Mutations in a nanobody against a Flavihumibacter sorting domain

The site posed a problem of mixed chemistry. It was built mostly from β-strands, with aromatic rings lying beside acidic and small polar side chains, so a binder had to cover the greasy patches without burying a charge or a backbone group unpaired. The target was the secretion system C-terminal sorting domain-containing protein of Flavihumibacter sp. CACIAM 22H1, and the binder was a 123-residue nanobody. All structures and outcomes here came from prediction rather than measurement, and real binding may differ.

Target sequence: MLHHFESDFGTSLFYAFEVSTDSLLHQPVQEQPSVGLYPTMSAGPTTLDYFSNTAEKVTVRLVSDPGNQLVEEHIYENLKEGIFQYDLSYLPAQRYYVQVWVKGKMVFNKRLRIVFRQ

Starting nanobody: QVKLEESGGGSVQAGGSLRLSCAASGHISDYTVMGWFRQVPGKEREGVARINTVSGNTWYADSVRDRFTISQDNAKNTVYLQMNSLKLEDTAIYYCTLKEFPPNEPGPRYEVWGQGTQVTVSS

The predicted pose of the binder on its target:
């Protein structure tokens, strides 16, 4: 099912931070999730790794380049950590963006190139 | 079963450095994340650093970012935590962790914790 694409691609901020009431000089900084995508050039298989200290609703979107069309969307409820394999060999050989959204903010945006299988 | 052996803790003056090591033995899967948590007495455990042992992707708590570096030697199934510019608030018991994730499922299927090693930073 395609979800309506929000056009808010402004500065991605790590929104899922723990707020401290300590002084600004000693306040814990906002924690950001760690997201990795590998490989970023593939005949289809690619892996997303996600790590955070807090469980959040995490949305992974695959967007075409050119065209900016939503191609795939994966929603993980209550995700704290995970490693996810995708097989995108069915897609046309071109560029895409893999985006990760948490609390309505884009926290990751990485170019992915799908190439022809030999 | 996977077992973790930690080493490298100890006492150091503020501004100094320590290097922690954590060696894993036993069967290690392709979807393994290793890392470090720490605990100050009277507080909850907090994550310090993590590394995906396949991709090399790292994560650091903001309180240690730019001072601590996690690295690995896959030939030895060992991760290291290089701790530089140590502060009094870094005093804690440091625990090595290993987590194995099933593909395409949130959360780990299996996790192991080391015994903990004391790090003490003094003025």
């Amino acid at each position: 099912m395609l979800h309506h694409f929000e056009s808010d691609f402004g500065t991605s901020l790590f929104y899922a931070f723990e707020v401290s009431t300590d002084s600004l000089l000693h306040q814990p900084v906002q924690e950001q999730p760690s997201v990795g995508l590998y490989p970023t050039m593939s005949a289809g298989p690619t892996t997303l790794d996600y790590f955070s200290n807090t469980a959040e609703k995490v949305t992974v979107r695959l967007v075409s380049d050119p065209g900016n069309q939503l191609v795939e969307e994966h929603i993980y409820e209550n995700l704290k950590e995970g490693i996810f394999q995708y097989d995108l060999s069915y897609l046309p050989a071109q560029r895409y963006y893999v985006q990760v959204w948490v609390k309505g903010k884009m926290v990751f945006n990485k170019r992915l190139r799908i190439v022809f299988r030999q | 079963q996977v077992k973790l052996e930690e080493s490298g803790g100890g006492s150091v003056q503020a501004g100094g450095s320590l290097r922690l090591s954590c060696a894993a033995s036993g069967h290690i899967s392709d979807y393994t994340v290793m890392g470090w948590f720490r605990q100050v007495p009277g507080k909850e455990r907090e994550g310090v650093a993590r590394i995906n042992t396949v991709s090399g992707n790292t994560w650091y708590a903001d309180s240690v970012r730019d001072r601590f570096t996690i690295s690995q030697d896959n030939a030895k199934n060992t991760v290291y935590l290089q701790m530089n510019s140590l502060k009094l608030e870094d005093t804690a018991i440091y625990y090595c962790t290993l987590k194995e994730f099933p593909p395409n499922e949130p959360g780990p299927r299996y996790e192991v914790w080391g015994q903990g090693t004391q790090v003490t930073v003094s003025s």

Residues are numbered sequentially along each chain, not by an antibody scheme. At the start, the binder's CDR2 lay against target Ser34, Tyr38, Asp49 and Asn53, CDR1 reached Phe51, Ile83 and Gln85, and CDR3 ran along the strand from Glu81 to Gln85. Every mutation was made in the binder, and each variant was compared with the reference, meaning the best design up to that point.

Variant 1. E105V replaced a CDR3 glutamate that only grazed target Gly82, Ile83 and Phe84. With it applied, predicted binding was about the same, and the starting design remained the reference. Valine grazed the same residues, while binder Pro106 picked up a contact with target Leu79. Neither side chain engaged the target closely, which probably explains why losing the charge mattered so little.

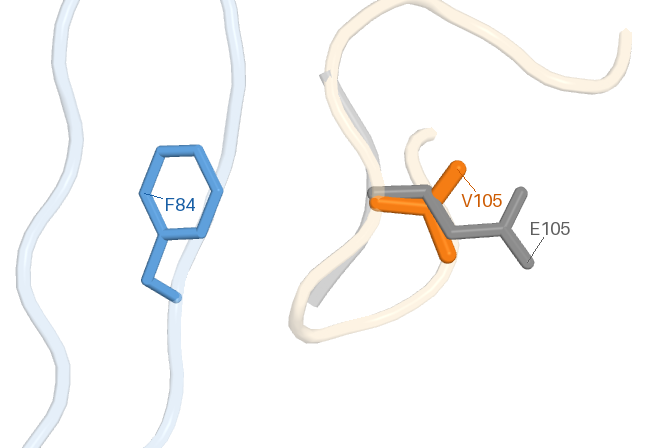
E105V beside target Phe84, with the old side chain in gray, the new one in orange and target residues in blue. These views use one predicted model apiece and draw its polar contacts as dashes; the text counts only contacts that most of the models share.

Variant 2. R50A removed a CDR2 arginine at the fringe of target Glu81, and P103V replaced a CDR3 proline lightly touching target Ile83 and Gln85. The pair was predicted to underperform the reference by a wide margin and was dropped. No reliable pose emerged. Such faint original contacts did not explain so large a loss, although removing a positive charge near Glu81 or loosening the loop could have contributed.

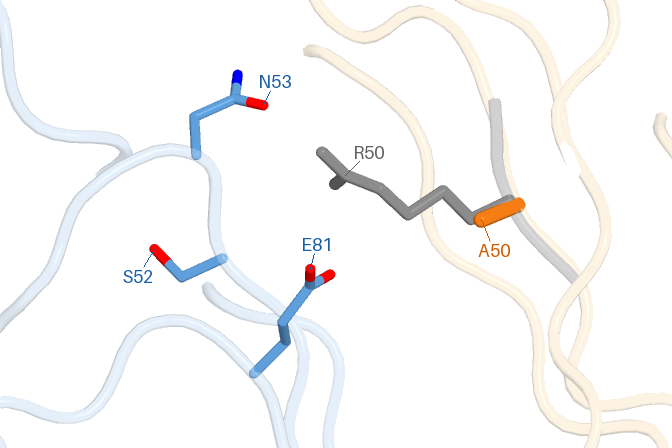
R50A with target Ser52, Asn53 and Glu81.

Variant 3. S55N and N57P both fell in CDR2, where Ser55 rested on target Tyr38 and Asn57 hydrogen-bonded to target Ser34 and Asp49. Together they reduced expected binding, and neither was kept. The binder could not be placed with confidence. Proline lacks asparagine's hydrogen-bonding groups and restricts the backbone, while a larger residue at 55 might have crowded Tyr38, so either could have been responsible.

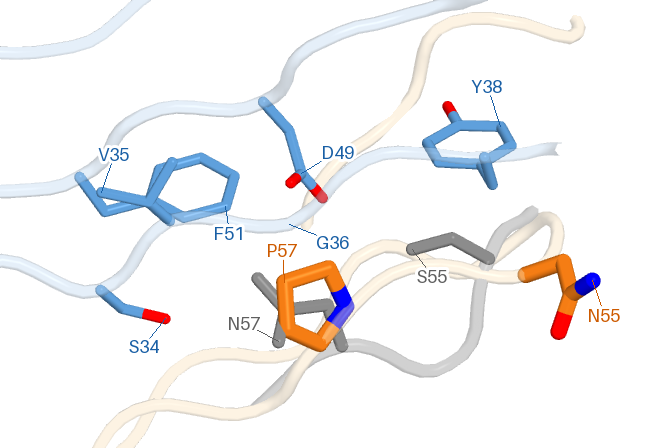
S55N and N57P laid onto the reference pose, near target Ser34, Tyr38, Asp49 and Phe51.

Variant 4. W59Y changed a CDR2 tryptophan that packed against target Ser34 and Asn53 and hydrogen-bonded to the backbone of Gln32, while E105G removed the peripheral CDR3 glutamate. The predicted verdict was favorable for binding, and this became the reference. Tyr59 lay against target Ser34, Phe51, Ser52 and Asn53, with hydrogen bonds to both the backbone and side chain of Asn53. Gly105 stayed marginal, and framework Asp62 lost its contact with target Glu31. A smaller ring with a hydroxyl may have suited this partly polar patch, and glycine may have relaxed CDR3, but the two effects were not separated.

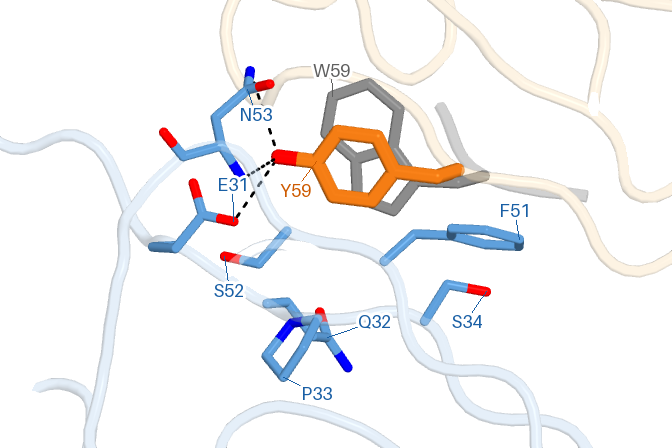
W59Y among target Gln32, Ser34, Phe51, Ser52 and Asn53.

Variant 5. Y59Q replaced that tyrosine on target Ser34, Phe51, Ser52 and Asn53, and P106L replaced a CDR3 proline resting on target Phe84. Modelled binding deteriorated sharply, so the reference stood. There was no trustworthy pose to inspect. Glutamine can hydrogen-bond but offers no aromatic face, and leucine gives up proline's hold on the backbone; either loss was a plausible cause.

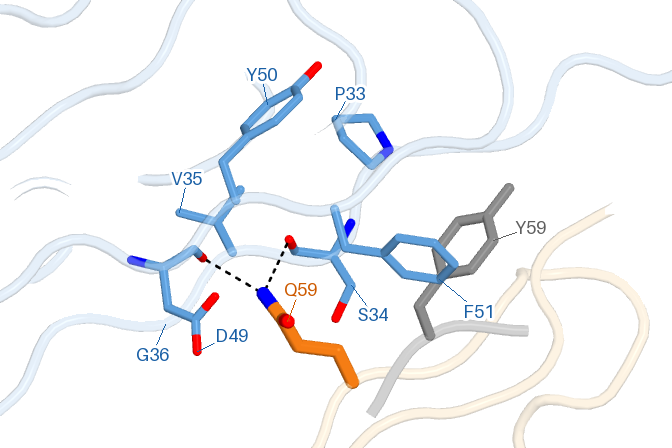
Y59Q with target Ser34, Val35, Gly36, Asp49 and Phe51.

Variant 6. K99R exchanged the CDR3 lysine that formed a salt bridge with target Glu81. With arginine there, binding was predicted to be enhanced, and the mutation was carried forward. The salt bridge persisted, and the only new feature was a presumably unhelpful approach of framework Glu46 to target Glu31, both negative. Arginine can meet a carboxylate in more ways than lysine, but the contacts did not clearly account for the gain.

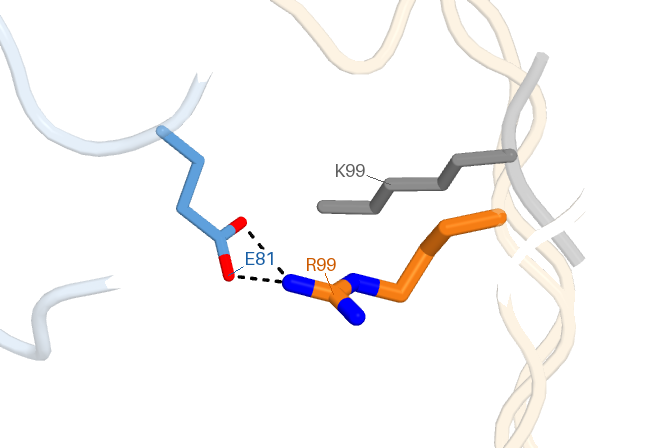
K99R opposite target Glu81.

Variant 7. N57H replaced the CDR2 asparagine, which by now only brushed target Tyr38, and R99K returned the partner of target Glu81 to lysine. The combination outperformed the reference in the prediction and took its place. His57 packed against Tyr38, and Lys99 kept the salt bridge. Because this design differed from variant 4 only by N57H, the advance over that design could be assigned to histidine, whose ring probably offered Tyr38 a better packing surface. Histidine was never tested alongside Arg99.

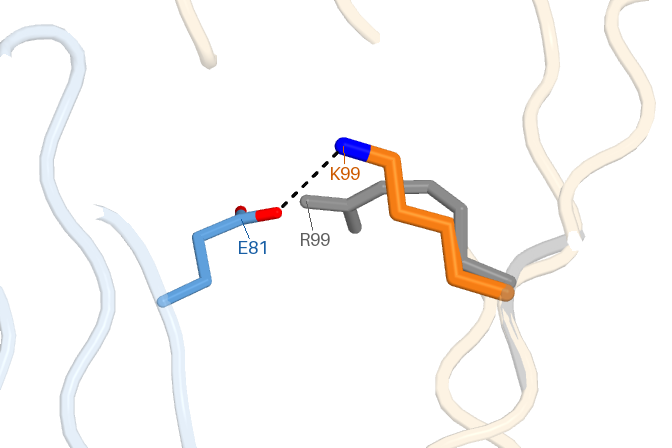
R99K opposite target Glu81.

Variant 8. P103H altered the CDR3 proline at the edge of target Ile83 and Gln85. It left expected binding essentially as it was and was not adopted. Histidine made the same glancing contacts, suggesting that this position had room for a larger side chain but little to gain from one.

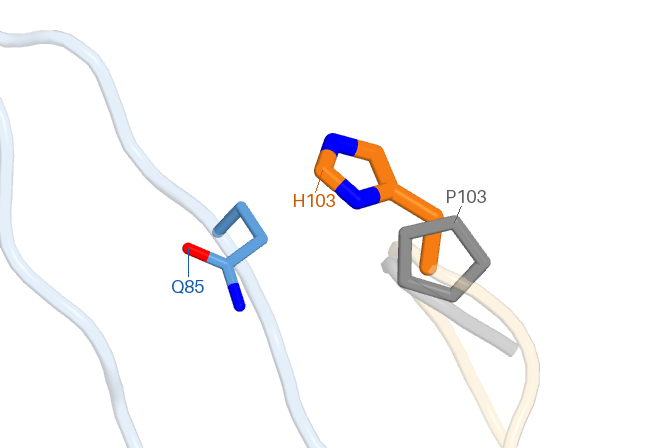
P103H near target Gln85.

Variant 9. Y59F removed the hydroxyl from Tyr59, which in the current reference covered target Ser34, Val35, Gly36, Asp49 and Phe51 and hydrogen-bonded to Asp49. It came with P106V, at the proline on target Leu79 and Phe84. The computed effect on binding was strongly destabilizing, and both were discarded. The pose shifted, putting Phe59 against target Ser34, Phe51, Ser52 and Asn53, while Val106 added target Tyr76 to the proline's partners. Binder His57 moved from Tyr38 to Gly36, and Gly105 lost a backbone hydrogen bond to target Ile83. The missing bond to Asp49 was a likely cause, though this variant alone could not establish that.

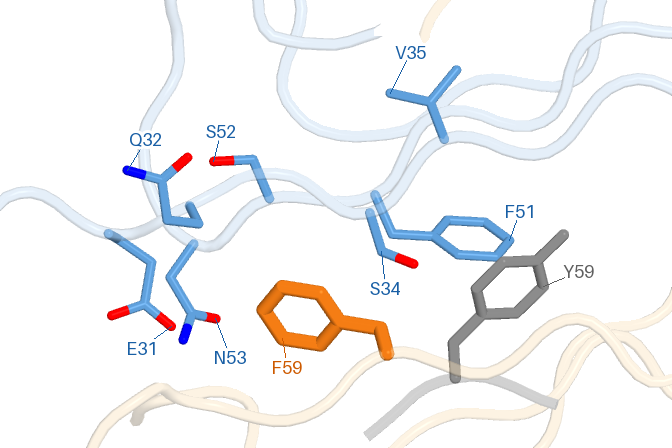
Y59F among target Ser34, Val35, Phe51, Ser52 and Asn53.

Variant 10. R50Y replaced the CDR2 arginine, which now packed on target Phe51 and formed a salt bridge with Glu81, and P103H again changed the proline skirting target Ile83 and Gln85. Predicted binding fell steeply, leaving the reference unchanged. The model settled on no dependable pose. Since P103H alone had been neutral, R50Y was the probable culprit. Tyrosine, like the alanine tried earlier, could not pair a positive charge with Glu81.

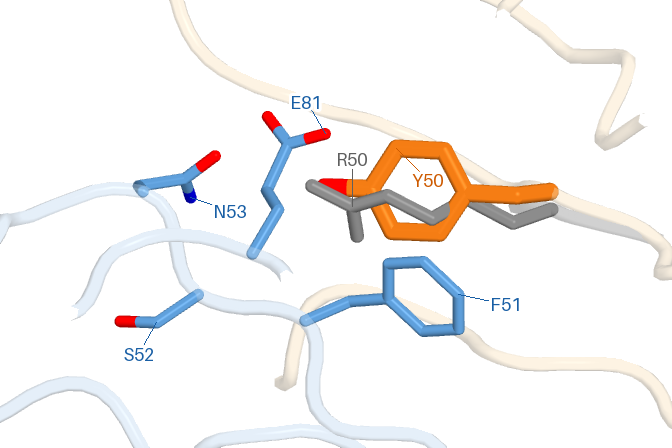
R50Y with target Phe51, Ser52, Asn53 and Glu81.

Variant 11. Y31S and V33Q changed CDR1, where Tyr31 hydrogen-bonded to target Gln85 and Val33 packed against target Phe51. Binding was presumably much reduced, going by the model, and neither was retained. Ser31 made no consistent contact, and Gln33 only skimmed target Asp49. Binder Pro108 gained a contact with Glu81, but the Arg50 salt bridge to Glu81, the Asn52 hydrogen bond to Asp49 and the packing of Tyr59 on Phe51 all disappeared. Serine was probably too short to reach Gln85, and glutamine may have disturbed the cluster around Phe51; their shares were unresolved.

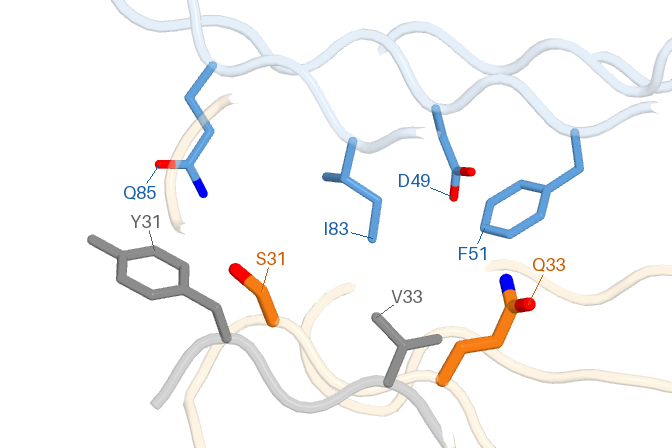
Y31S and V33Q with target Asp49, Phe51, Ile83 and Gln85.

Variant 12. Y59W restored tryptophan in place of the tyrosine spanning target Ser34 to Gly36, Asp49 and Phe51, and G105R replaced the glycine whose backbone bonded to target Ile83. The variant was computed to fall far short of the reference and was set aside. In a shifted pose, Trp59 touched only Asp49 and Phe51, without the hydrogen bond, and Arg105 grazed target Glu81 to Phe84. The backbone bond to Ile83 passed to binder Asn104, Pro103 packed on target Gln85, and Pro106 left Phe84. Poorer coverage by tryptophan or displacement of CDR3 by arginine could each have contributed.

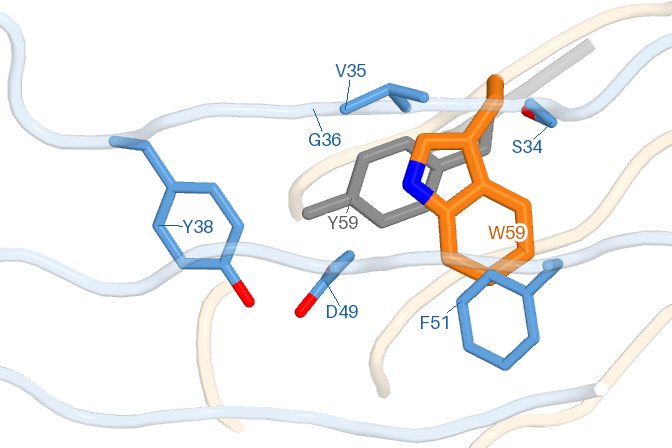
Y59W over target Ser34, Val35, Gly36, Asp49 and Phe51.

Variant 13. G107F added a bulky ring to a CDR3 glycine that shared a backbone hydrogen bond with target Glu81. This single mutation greatly weakened predicted binding and was rejected. The pose changed, and Phe107 lay against target Phe5 instead. Binder Val33 and Phe101 both lost target Phe51, and Asn104 lost its bond to the backbone of Gln85. The close approach to the strand apparently depended on glycine's small size or backbone freedom, and a new aromatic contact did not compensate.

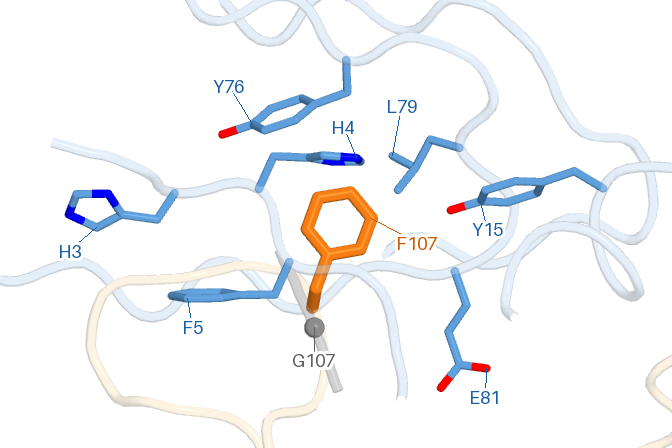
G107F, with the reference binder laid onto the variant's pose, near target Phe5, Tyr76, Leu79 and Glu81.

Variant 14. P106V was now made alone, at the proline on target Leu79 and Phe84. The predicted verdict was neutral for binding, so proline stayed. Valine kept both contacts, and the backbone bond to target Ile83 moved from binder Gly105 to Asn104. A compact hydrophobic side chain seemed sufficient here, which pointed to Y59F as the main source of the loss in variant 9.

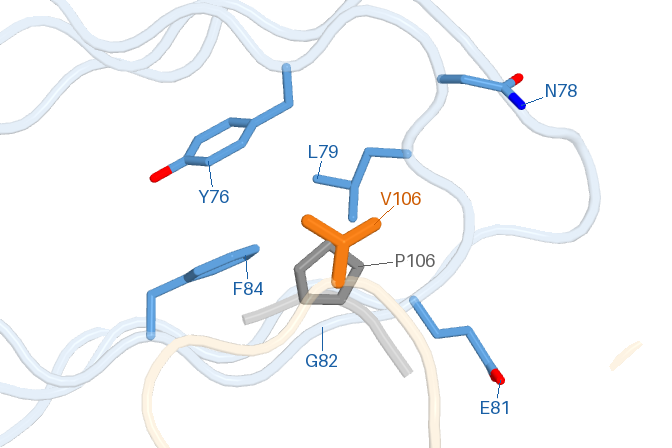
P106V near target Tyr76, Leu79 and Phe84.

Variant 15. N104Q lengthened the CDR3 asparagine that packed on target Gln85 and bonded to its backbone, and P106K put a charge in place of the proline on target Leu79 and Phe84. Expected binding declined against the reference, and neither was kept. Gln104 retained the hydrogen bond but packed on Phe84. Lys106 held on to Leu79 and bonded to the backbone of target Glu77, but left Phe84. Lysine may have suited this hydrophobic patch poorly, although the longer amide could also have been responsible.

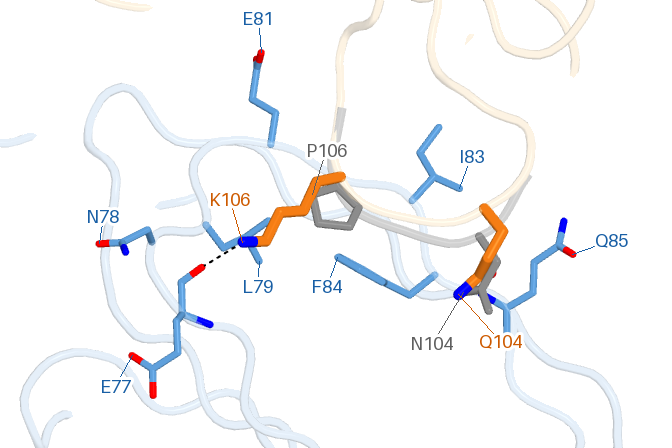
N104Q and P106K along target Glu77, Leu79, Phe84 and Gln85.

The best design overall was variant 7, carrying N57H, W59Y and E105G. It was predicted to bind far better than the start, with a confidently modelled interface.

Final nanobody: QVKLEESGGGSVQAGGSLRLSCAASGHISDYTVMGWFRQVPGKEREGVARINTVSGHTYYADSVRDRFTISQDNAKNTVYLQMNSLKLEDTAIYYCTLKEFPPNGPGPRYEVWGQGTQVTVSS

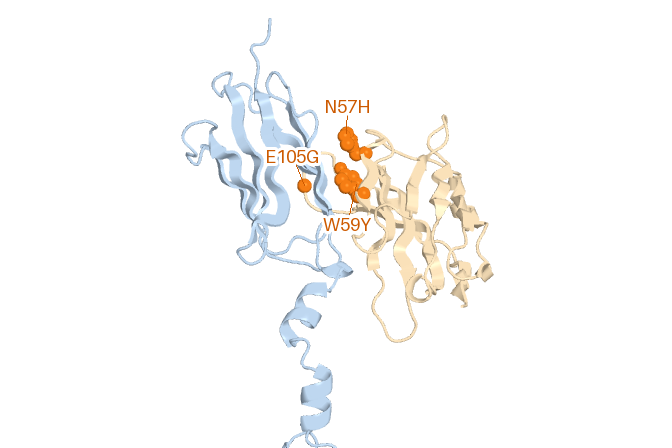
The final complex, with the target in pale blue, the binder in pale orange and the side chains that differ from the start as orange spheres.

The predictions favored a binder that surrounded target Phe51 while pairing the polar groups nearby. Binder Val33, Arg50, Tyr59 and Phe101 all packed on that ring. Position 59 did best as tyrosine, combining an aromatic face with a hydrogen bond to target Asp49, and histidine at 57 suited target Tyr38. Binder Asn52 bonded to both Tyr38 and Asp49, though neither it nor Phe101 was varied. Target Glu81 was met by positive charges at binder 50 and 99, with lysine or arginine workable at 99.

Along the target's Glu81 to Gln85 strand, the predictions favored close backbone pairing, with glycine at binder 107, glycine at 105 on less direct evidence, and proline or valine at 106 against Leu79 and Phe84. Binder Tyr31 and Asn104 supplied hydrogen bonds to Gln85, while position 103 tolerated histidine without benefit. The clearest things to avoid were bulk at 107, loss of the charge at 50 and loss of the hydroxyl at 59. Proline at 57, lysine at 106, arginine at 105 and the CDR1 substitutions also looked unfavorable, but were tested only in pairs.